Target, a bacterial cupin domain-containing protein: MGVIHRKLPGKYEWENTDLVTYDKPTVKGVSKRVLIGPKDGATGIAMRYFEVQPGGSSAFEHHPEIHQVYVLMGRGKVLLGTEWHQIAEGDVVYIEPDEQHQLQAAPDAPLGFICVAPKP

Starting nanobody binder, numbered sequentially: EVQLAESGGGLVEPGGSLRLSCAASGRISRIYQMGWGRQAPGKQRELVATISSRGITGYVDSVKGRFTISRDNAKNTVYLQMNSLKPEDTAVYYCNAGLRSDDDFGDESWGQGTQVTVSS

All structures and binding outcomes described here were computed rather than measured.

## Step 1: positions 100 and 101

Tyrosine in place of Arg100 and threonine in place of Ser101 left the nanobody a weaker predicted binder. Neither original CDR3 residue had a steady target contact, and the variant could not be placed reliably, so the loss went unexplained. The starting design remained the incumbent.

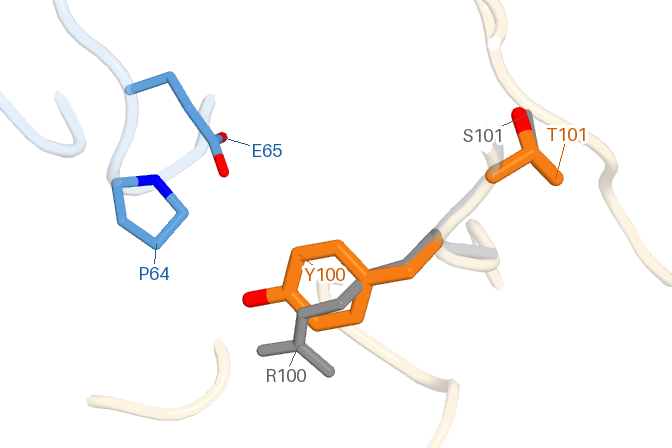
Tyr100 and Thr101 near target Pro64 and Glu65, with old side chains in gray, new ones in orange and target residues in blue. In every panel, a dashed line is a polar contact in that particular model; some don't hold up in repeat predictions, and the text doesn't count them.

## Step 2: position 56

With serine in place of Ile56, predicted binding improved. In CDR2, isoleucine had rested against target Asp98 and made a backbone hydrogen bond to target His62. Serine instead hydrogen-bonded to Asp98, as binder Ser52 now also did, while binder Arg54 lost its salt bridge to that residue. A small hydroxyl probably suited the carboxylate better than a hydrocarbon did. The variant became the incumbent.

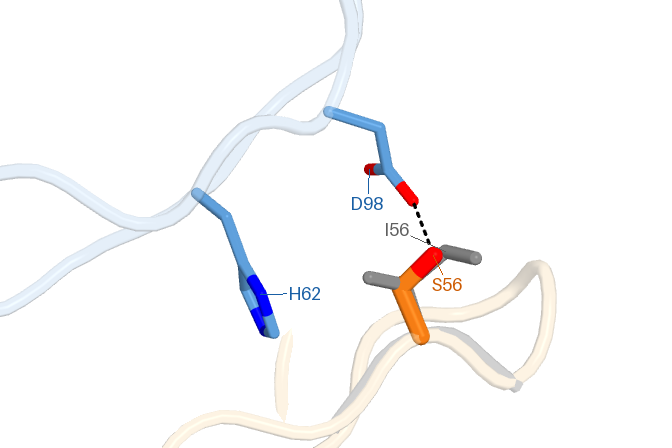
Serine in place of Ile56, with target His62 and Asp98.

## Step 3: positions 54 and 98

Bearing leucine in place of Arg54 and arginine in place of Gly98, the binder was predicted to bind far more strongly. Leu54 kept the arginine's packing against target Asp98, though not against Pro64. In CDR3, where glycine had no lasting contact, Arg98 hydrogen-bonded to target Thr26 and the Phe60 backbone. These bonds offered a plausible explanation, although neither replacement was tested alone. Both were carried forward.

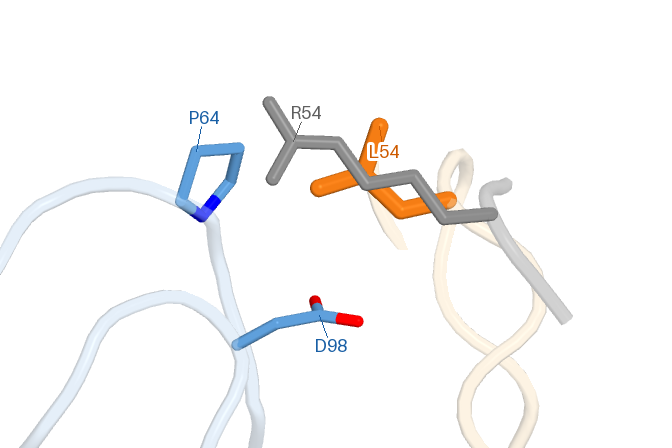
Leucine in place of Arg54, with target Pro64 and Asp98.

## Step 4: positions 33 and 56

The variant with lysine in place of Gln33 and glycine in place of Ser56 was severely impaired in predicted binding, and was discarded. No dependable complex emerged. In CDR1, Gln33 had hydrogen-bonded to the backbone of target Phe60 and His62. Lysine cannot both donate and accept such bonds as an amide can, and glycine lacks the hydroxyl that engaged target Asp98; either could have mattered.

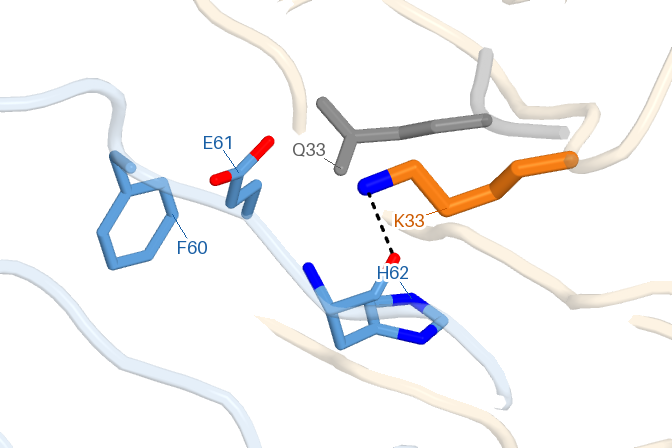
Lysine in place of Gln33, with target Phe60, Glu61 and His62.

## Step 5: positions 102 and 105

Threonine in place of Asp102 and valine in place of Phe105 gave a weaker predicted binder, which was not kept. Position 102 had little contact either way. The CDR3 phenylalanine had lain against target Tyr22, Val27, Val30, Phe50, Ser58 and Ala59. Valine reached only Tyr22 and Phe50, and a new backbone hydrogen bond to Tyr22 apparently did not compensate.

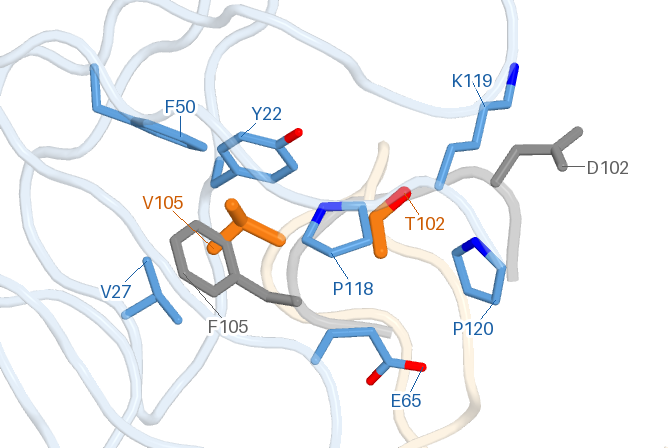
Val105 and Thr102, with target Tyr22, Val27, Phe50 and Lys119.

## Step 6: positions 101 and 106

With aspartate in place of Ser101 and tyrosine in place of Gly106, predicted binding was about the same. Position 101 still had no steady partner. Tyr106 traded glycine's backbone hydrogen bond to target Lys24 for packing against it, and the framework contacts around target Pro25 and Thr26 shifted. Gains and losses seemed to cancel, and the incumbent stood.

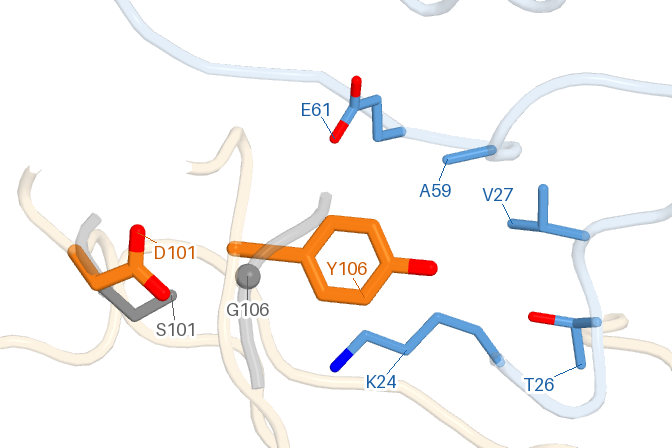
Tyr106 and Asp101, with target Lys24, Thr26 and Val27.

## Step 7: positions 33 and 98

Carrying leucine in place of Gln33 and tryptophan in place of Arg98, the binder was expected to bind far less strongly, and was set aside. Its position on the target was uncertain. Both original side chains had hydrogen-bonded to the target's Phe60 backbone, a polar role that these greasier residues were probably ill suited to fill.

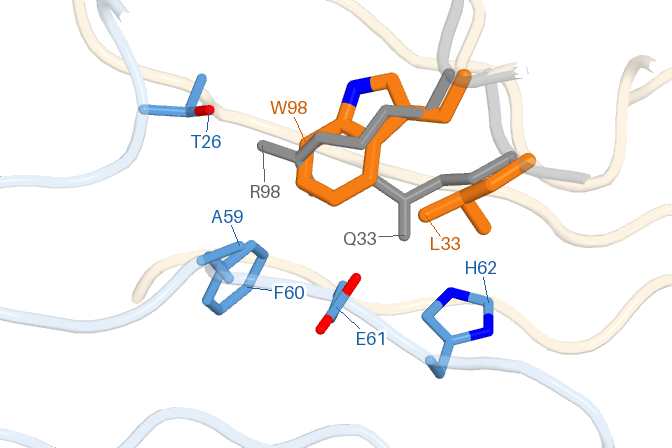
Trp98 and Leu33, with target Thr26, Phe60, Glu61 and His62.

## Step 8: position 105

The variant with leucine in place of Phe105 was impaired in predicted binding, and was dropped. Leucine retained only Tyr22 from the ring's packing partners on the target, though its backbone bonded to Lys24. Binder Arg98 and Glu108 also lost their hydrogen bonds to target Thr26. This lone replacement suggested that, with the loop otherwise unchanged, hydrophobicity could not substitute for the ring's size and shape.

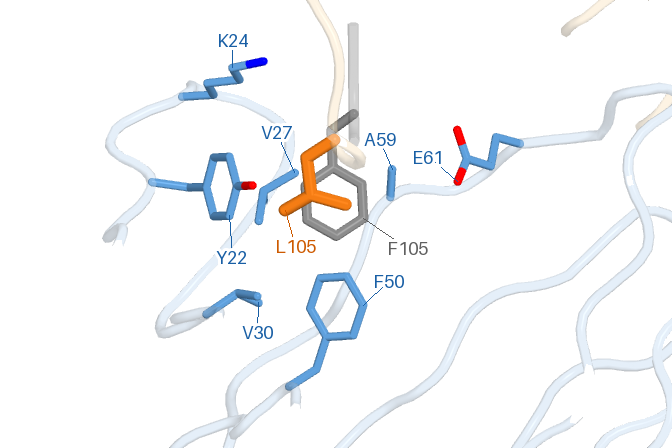
Leucine in place of Phe105, with target Tyr22, Val27, Val30 and Phe50.

## Step 9: positions 50, 52, 56 and 105

Leucine in place of Thr50, asparagine in place of Ser52, proline in place of Ser56 and isoleucine in place of Phe105 left a much weaker predicted binder, which was rejected. No reliable binding mode was found. The lost CDR2 hydroxyl residues had bonded to target His62, Asp98 and Gln100, but their effect could not be separated from that of the lost ring.

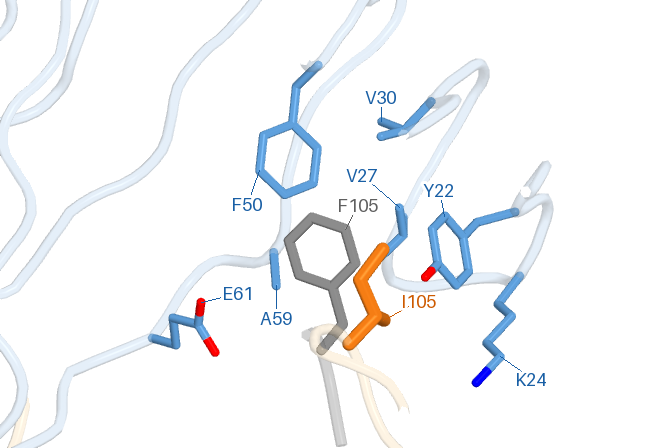
Isoleucine in place of Phe105, with target Tyr22, Val27, Val30 and Phe50.

## Step 10: positions 32 and 98

With asparagine in place of Tyr32 and alanine in place of Arg98, predicted binding was compromised, and the incumbent stayed. The CDR1 tyrosine had hydrogen-bonded to target Glu61 and leaned on His63, while the arginine had linked target Thr26 and Phe60. Neither new side chain held a contact, probably because both were too short.

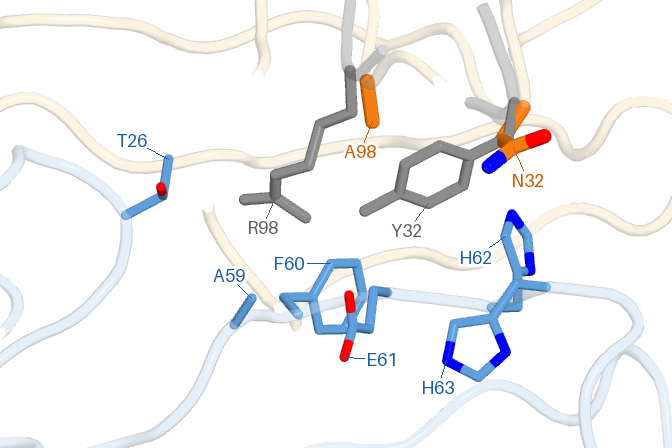
Ala98 and Asn32, with target Thr26, Phe60, Glu61 and His63.

## Step 11: positions 33, 56, 100 and 106

Bearing glycine in place of Gln33, asparagine in place of Ser56, tyrosine in place of Arg100 and isoleucine in place of Gly106, the binder was predicted to bind much more weakly. It could not be placed with confidence and was discarded. Gone were the Gln33 amide and Arg100, which in this incumbent formed a salt bridge with target Glu65, but no single cause could be assigned.

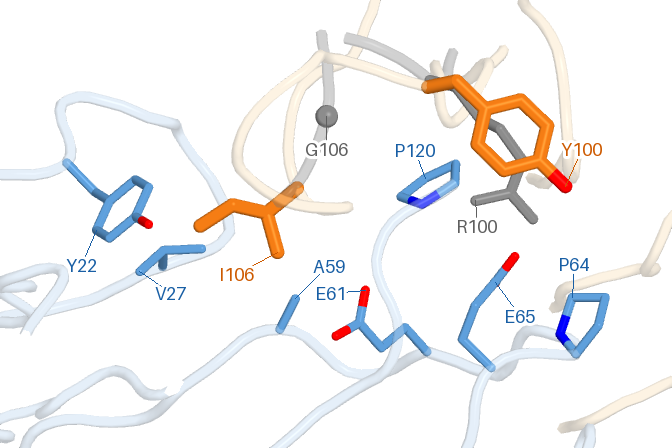
Ile106 and Tyr100, with target Tyr22, Val27, Pro64 and Glu65.

## Step 12: positions 50 and 105

The variant with serine in place of Thr50 and proline in place of Phe105 had poorer predicted binding, and was not retained. Serine preserved the hydrogen bonds to target His62 and Gln100 but, lacking threonine's methyl, no longer packed against Phe60 and His62. Proline only grazed target Tyr22, and binder Asp104 lost its salt bridge to target Lys32. Thinner packing at both sites was a likely cause.

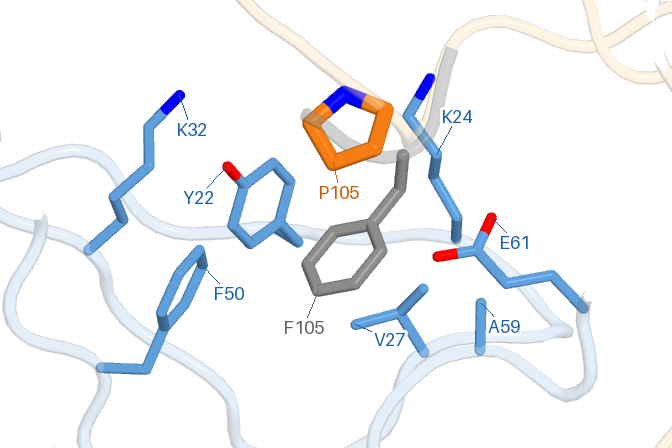
Proline in place of Phe105, with target Tyr22, Val27, Lys32 and Phe50.

## Step 13: positions 59, 98, 105 and 108

Methionine in place of Tyr59, alanine in place of Arg98, asparagine in place of Phe105 and tyrosine in place of Glu108 produced a weaker predicted binder, which was dropped. Position 59 stayed peripheral, while Ala98 and Tyr108 gave up the hydrogen bonds to target Thr26. Asn105 bonded to target Lys32, apparently too little to offset these losses and the missing aromatic packing.

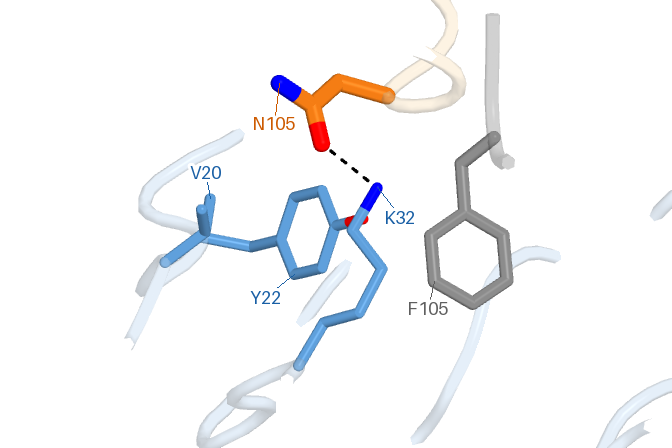
Asparagine in place of Phe105, with target Val20, Tyr22 and Lys32, the old binder laid onto the new pose.

## Step 14: positions 56 and 100

With isoleucine in place of Ser56 and proline in place of Arg100, predicted binding fell sharply, and the incumbent stood. Restoring isoleucine removed the hydrogen bonds from binder positions 52 and 56 to target Asp98, reversing the gain of step 2. Proline forfeited the salt bridge to target Glu65 and may also have constrained CDR3.

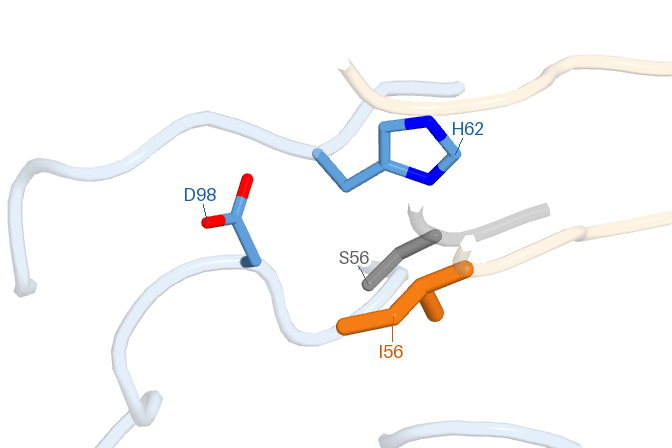
Isoleucine in place of Ser56, with target His62 and Asp98.

## Step 15: positions 58, 59, 104 and 108

Carrying aspartate in place of Gly58, asparagine in place of Tyr59, serine in place of Asp104 and glutamine in place of Glu108, the binder was expected to bind far less strongly. It had no dependable placement and was rejected. Asp104 had formed salt bridges with target Lys32 and Arg48, which neutral serine could not supply. Aspartate might also have crowded target Phe60, which Gly58 had just brushed.

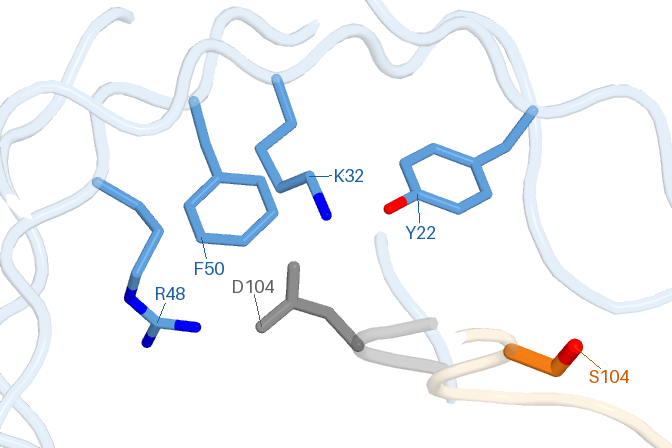
Serine in place of Asp104, with target Lys32, Arg48 and Phe50, the variant laid onto the earlier design's pose.

## Step 16: positions 33, 54, 100 and 105

The variant with isoleucine in place of Gln33, phenylalanine in place of Leu54, methionine in place of Arg100 and serine in place of Phe105 was greatly impaired in predicted binding, and was discarded. The modelled complex was unreliable. An amide, a charge and a ring that had each engaged the target were removed together, so their effects could not be distinguished.

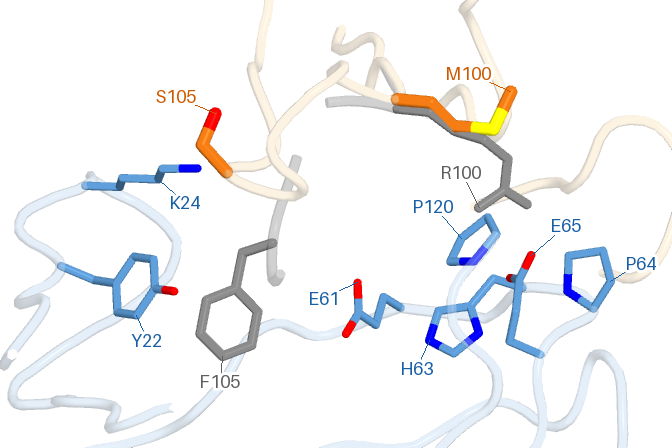
Ser105 and Met100, with target Tyr22, Lys24 and Glu65, the variant laid onto the earlier design's pose.

## Step 17: positions 51, 54, 59 and 105

Phenylalanine in place of Ile51, lysine in place of Leu54, valine in place of Tyr59 and glycine in place of Phe105 left a far weaker predicted binder, which was not kept. Positions 51 and 59 remained marginal, and Lys54 lay against target Pro64 and Asp98. Gly105 offered only a backbone hydrogen bond to target Lys24, and binder Asp103 let go of target Tyr22. Uncovering that hydrophobic patch probably contributed.

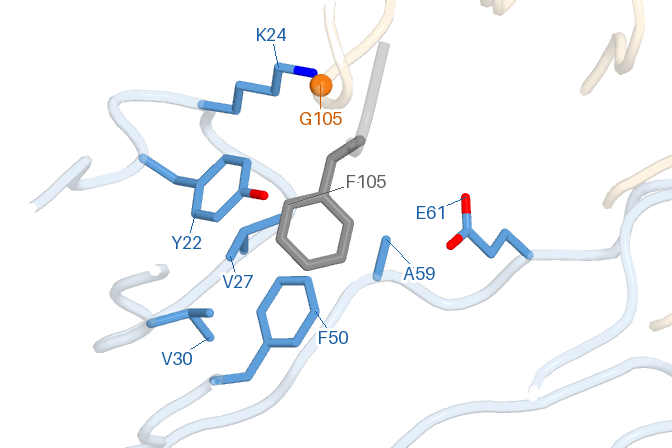
Glycine in place of Phe105, with target Tyr22, Lys24, Val27 and Phe50.

## Step 18: positions 30, 101, 105 and 106

With glycine in place of Arg30, aspartate in place of Ser101, valine in place of Phe105 and tyrosine in place of Gly106, predicted binding improved. Positions 30 and 101 had no steady contacts before or after. Val105 packed only against target Tyr22, but Tyr106 now lay against both Tyr22 and Lys24 and kept the backbone hydrogen bond to Lys24. Given steps 5 and 6, the new ring may have compensated for the old one, although a role for Gly30 or Asp101 could not be excluded. This variant became the incumbent.

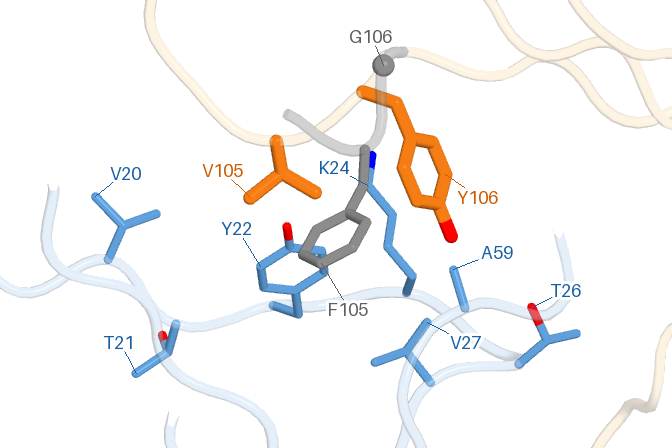
Val105 and Tyr106, with target Tyr22, Lys24 and Val27, the old binder laid onto the new pose.

## Step 19: positions 50 and 52

Bearing histidine in place of both Thr50 and Ser52, the binder was predicted to bind far less strongly, and was rejected. No credible complex was obtained. Both small residues had sat against target His62, with hydrogen bonds extending to Gln100 and Asp98, and imidazole rings were probably too bulky there.

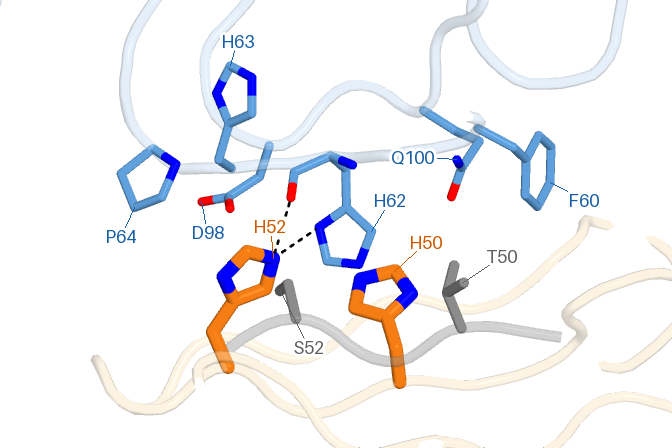
His50 and His52, with target Phe60, His62, Asp98 and Gln100.

## What the predictions favored

The best design came from step 18 and was predicted to bind far better than the start, with a confidently modelled interface. It carried Gly30, Leu54, Ser56, Arg98, Asp101, Val105 and Tyr106.

Final sequence: EVQLAESGGGLVEPGGSLRLSCAASGRISGIYQMGWGRQAPGKQRELVATISSLGSTGYVDSVKGRFTISRDNAKNTVYLQMNSLKPEDTAVYYCNARLRDDDDVYDESWGQGTQVTVSS

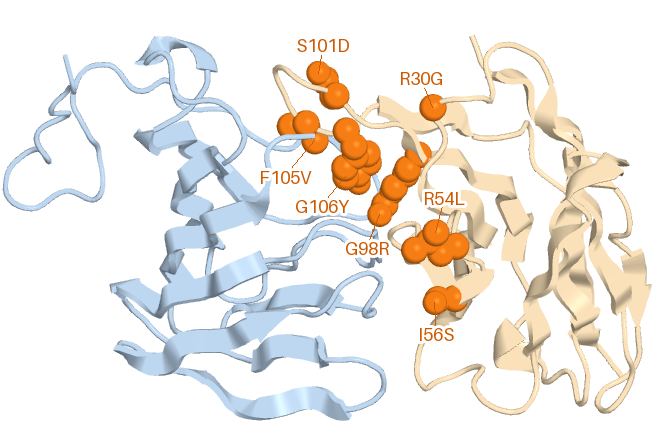
The final complex, with the target in pale blue, the binder in pale orange and side chains differing from the start as orange spheres.

Around target His62, Asp98 and Gln100, the predictions favored small hydroxyl side chains at binder positions 50, 52 and 56, with the clearest evidence for Ser56. Along target Phe60 to Glu65, they favored polar residues with reach: binder Tyr32 for Glu61, Gln33 for the backbone, Arg98 for Thr26 and the Phe60 backbone, and Arg100 for Glu65. These preferences were inferred from combined replacements. Near target Tyr22, they favored an aromatic ring in CDR3, either Phe105 or Tyr106 beside Val105.

The predictions argued against bulk at binder positions 50 and 52, loss of the hydroxyl at 56, replacement of Gln33, Arg98 or Arg100, and leaving both 105 and 106 without an aromatic ring.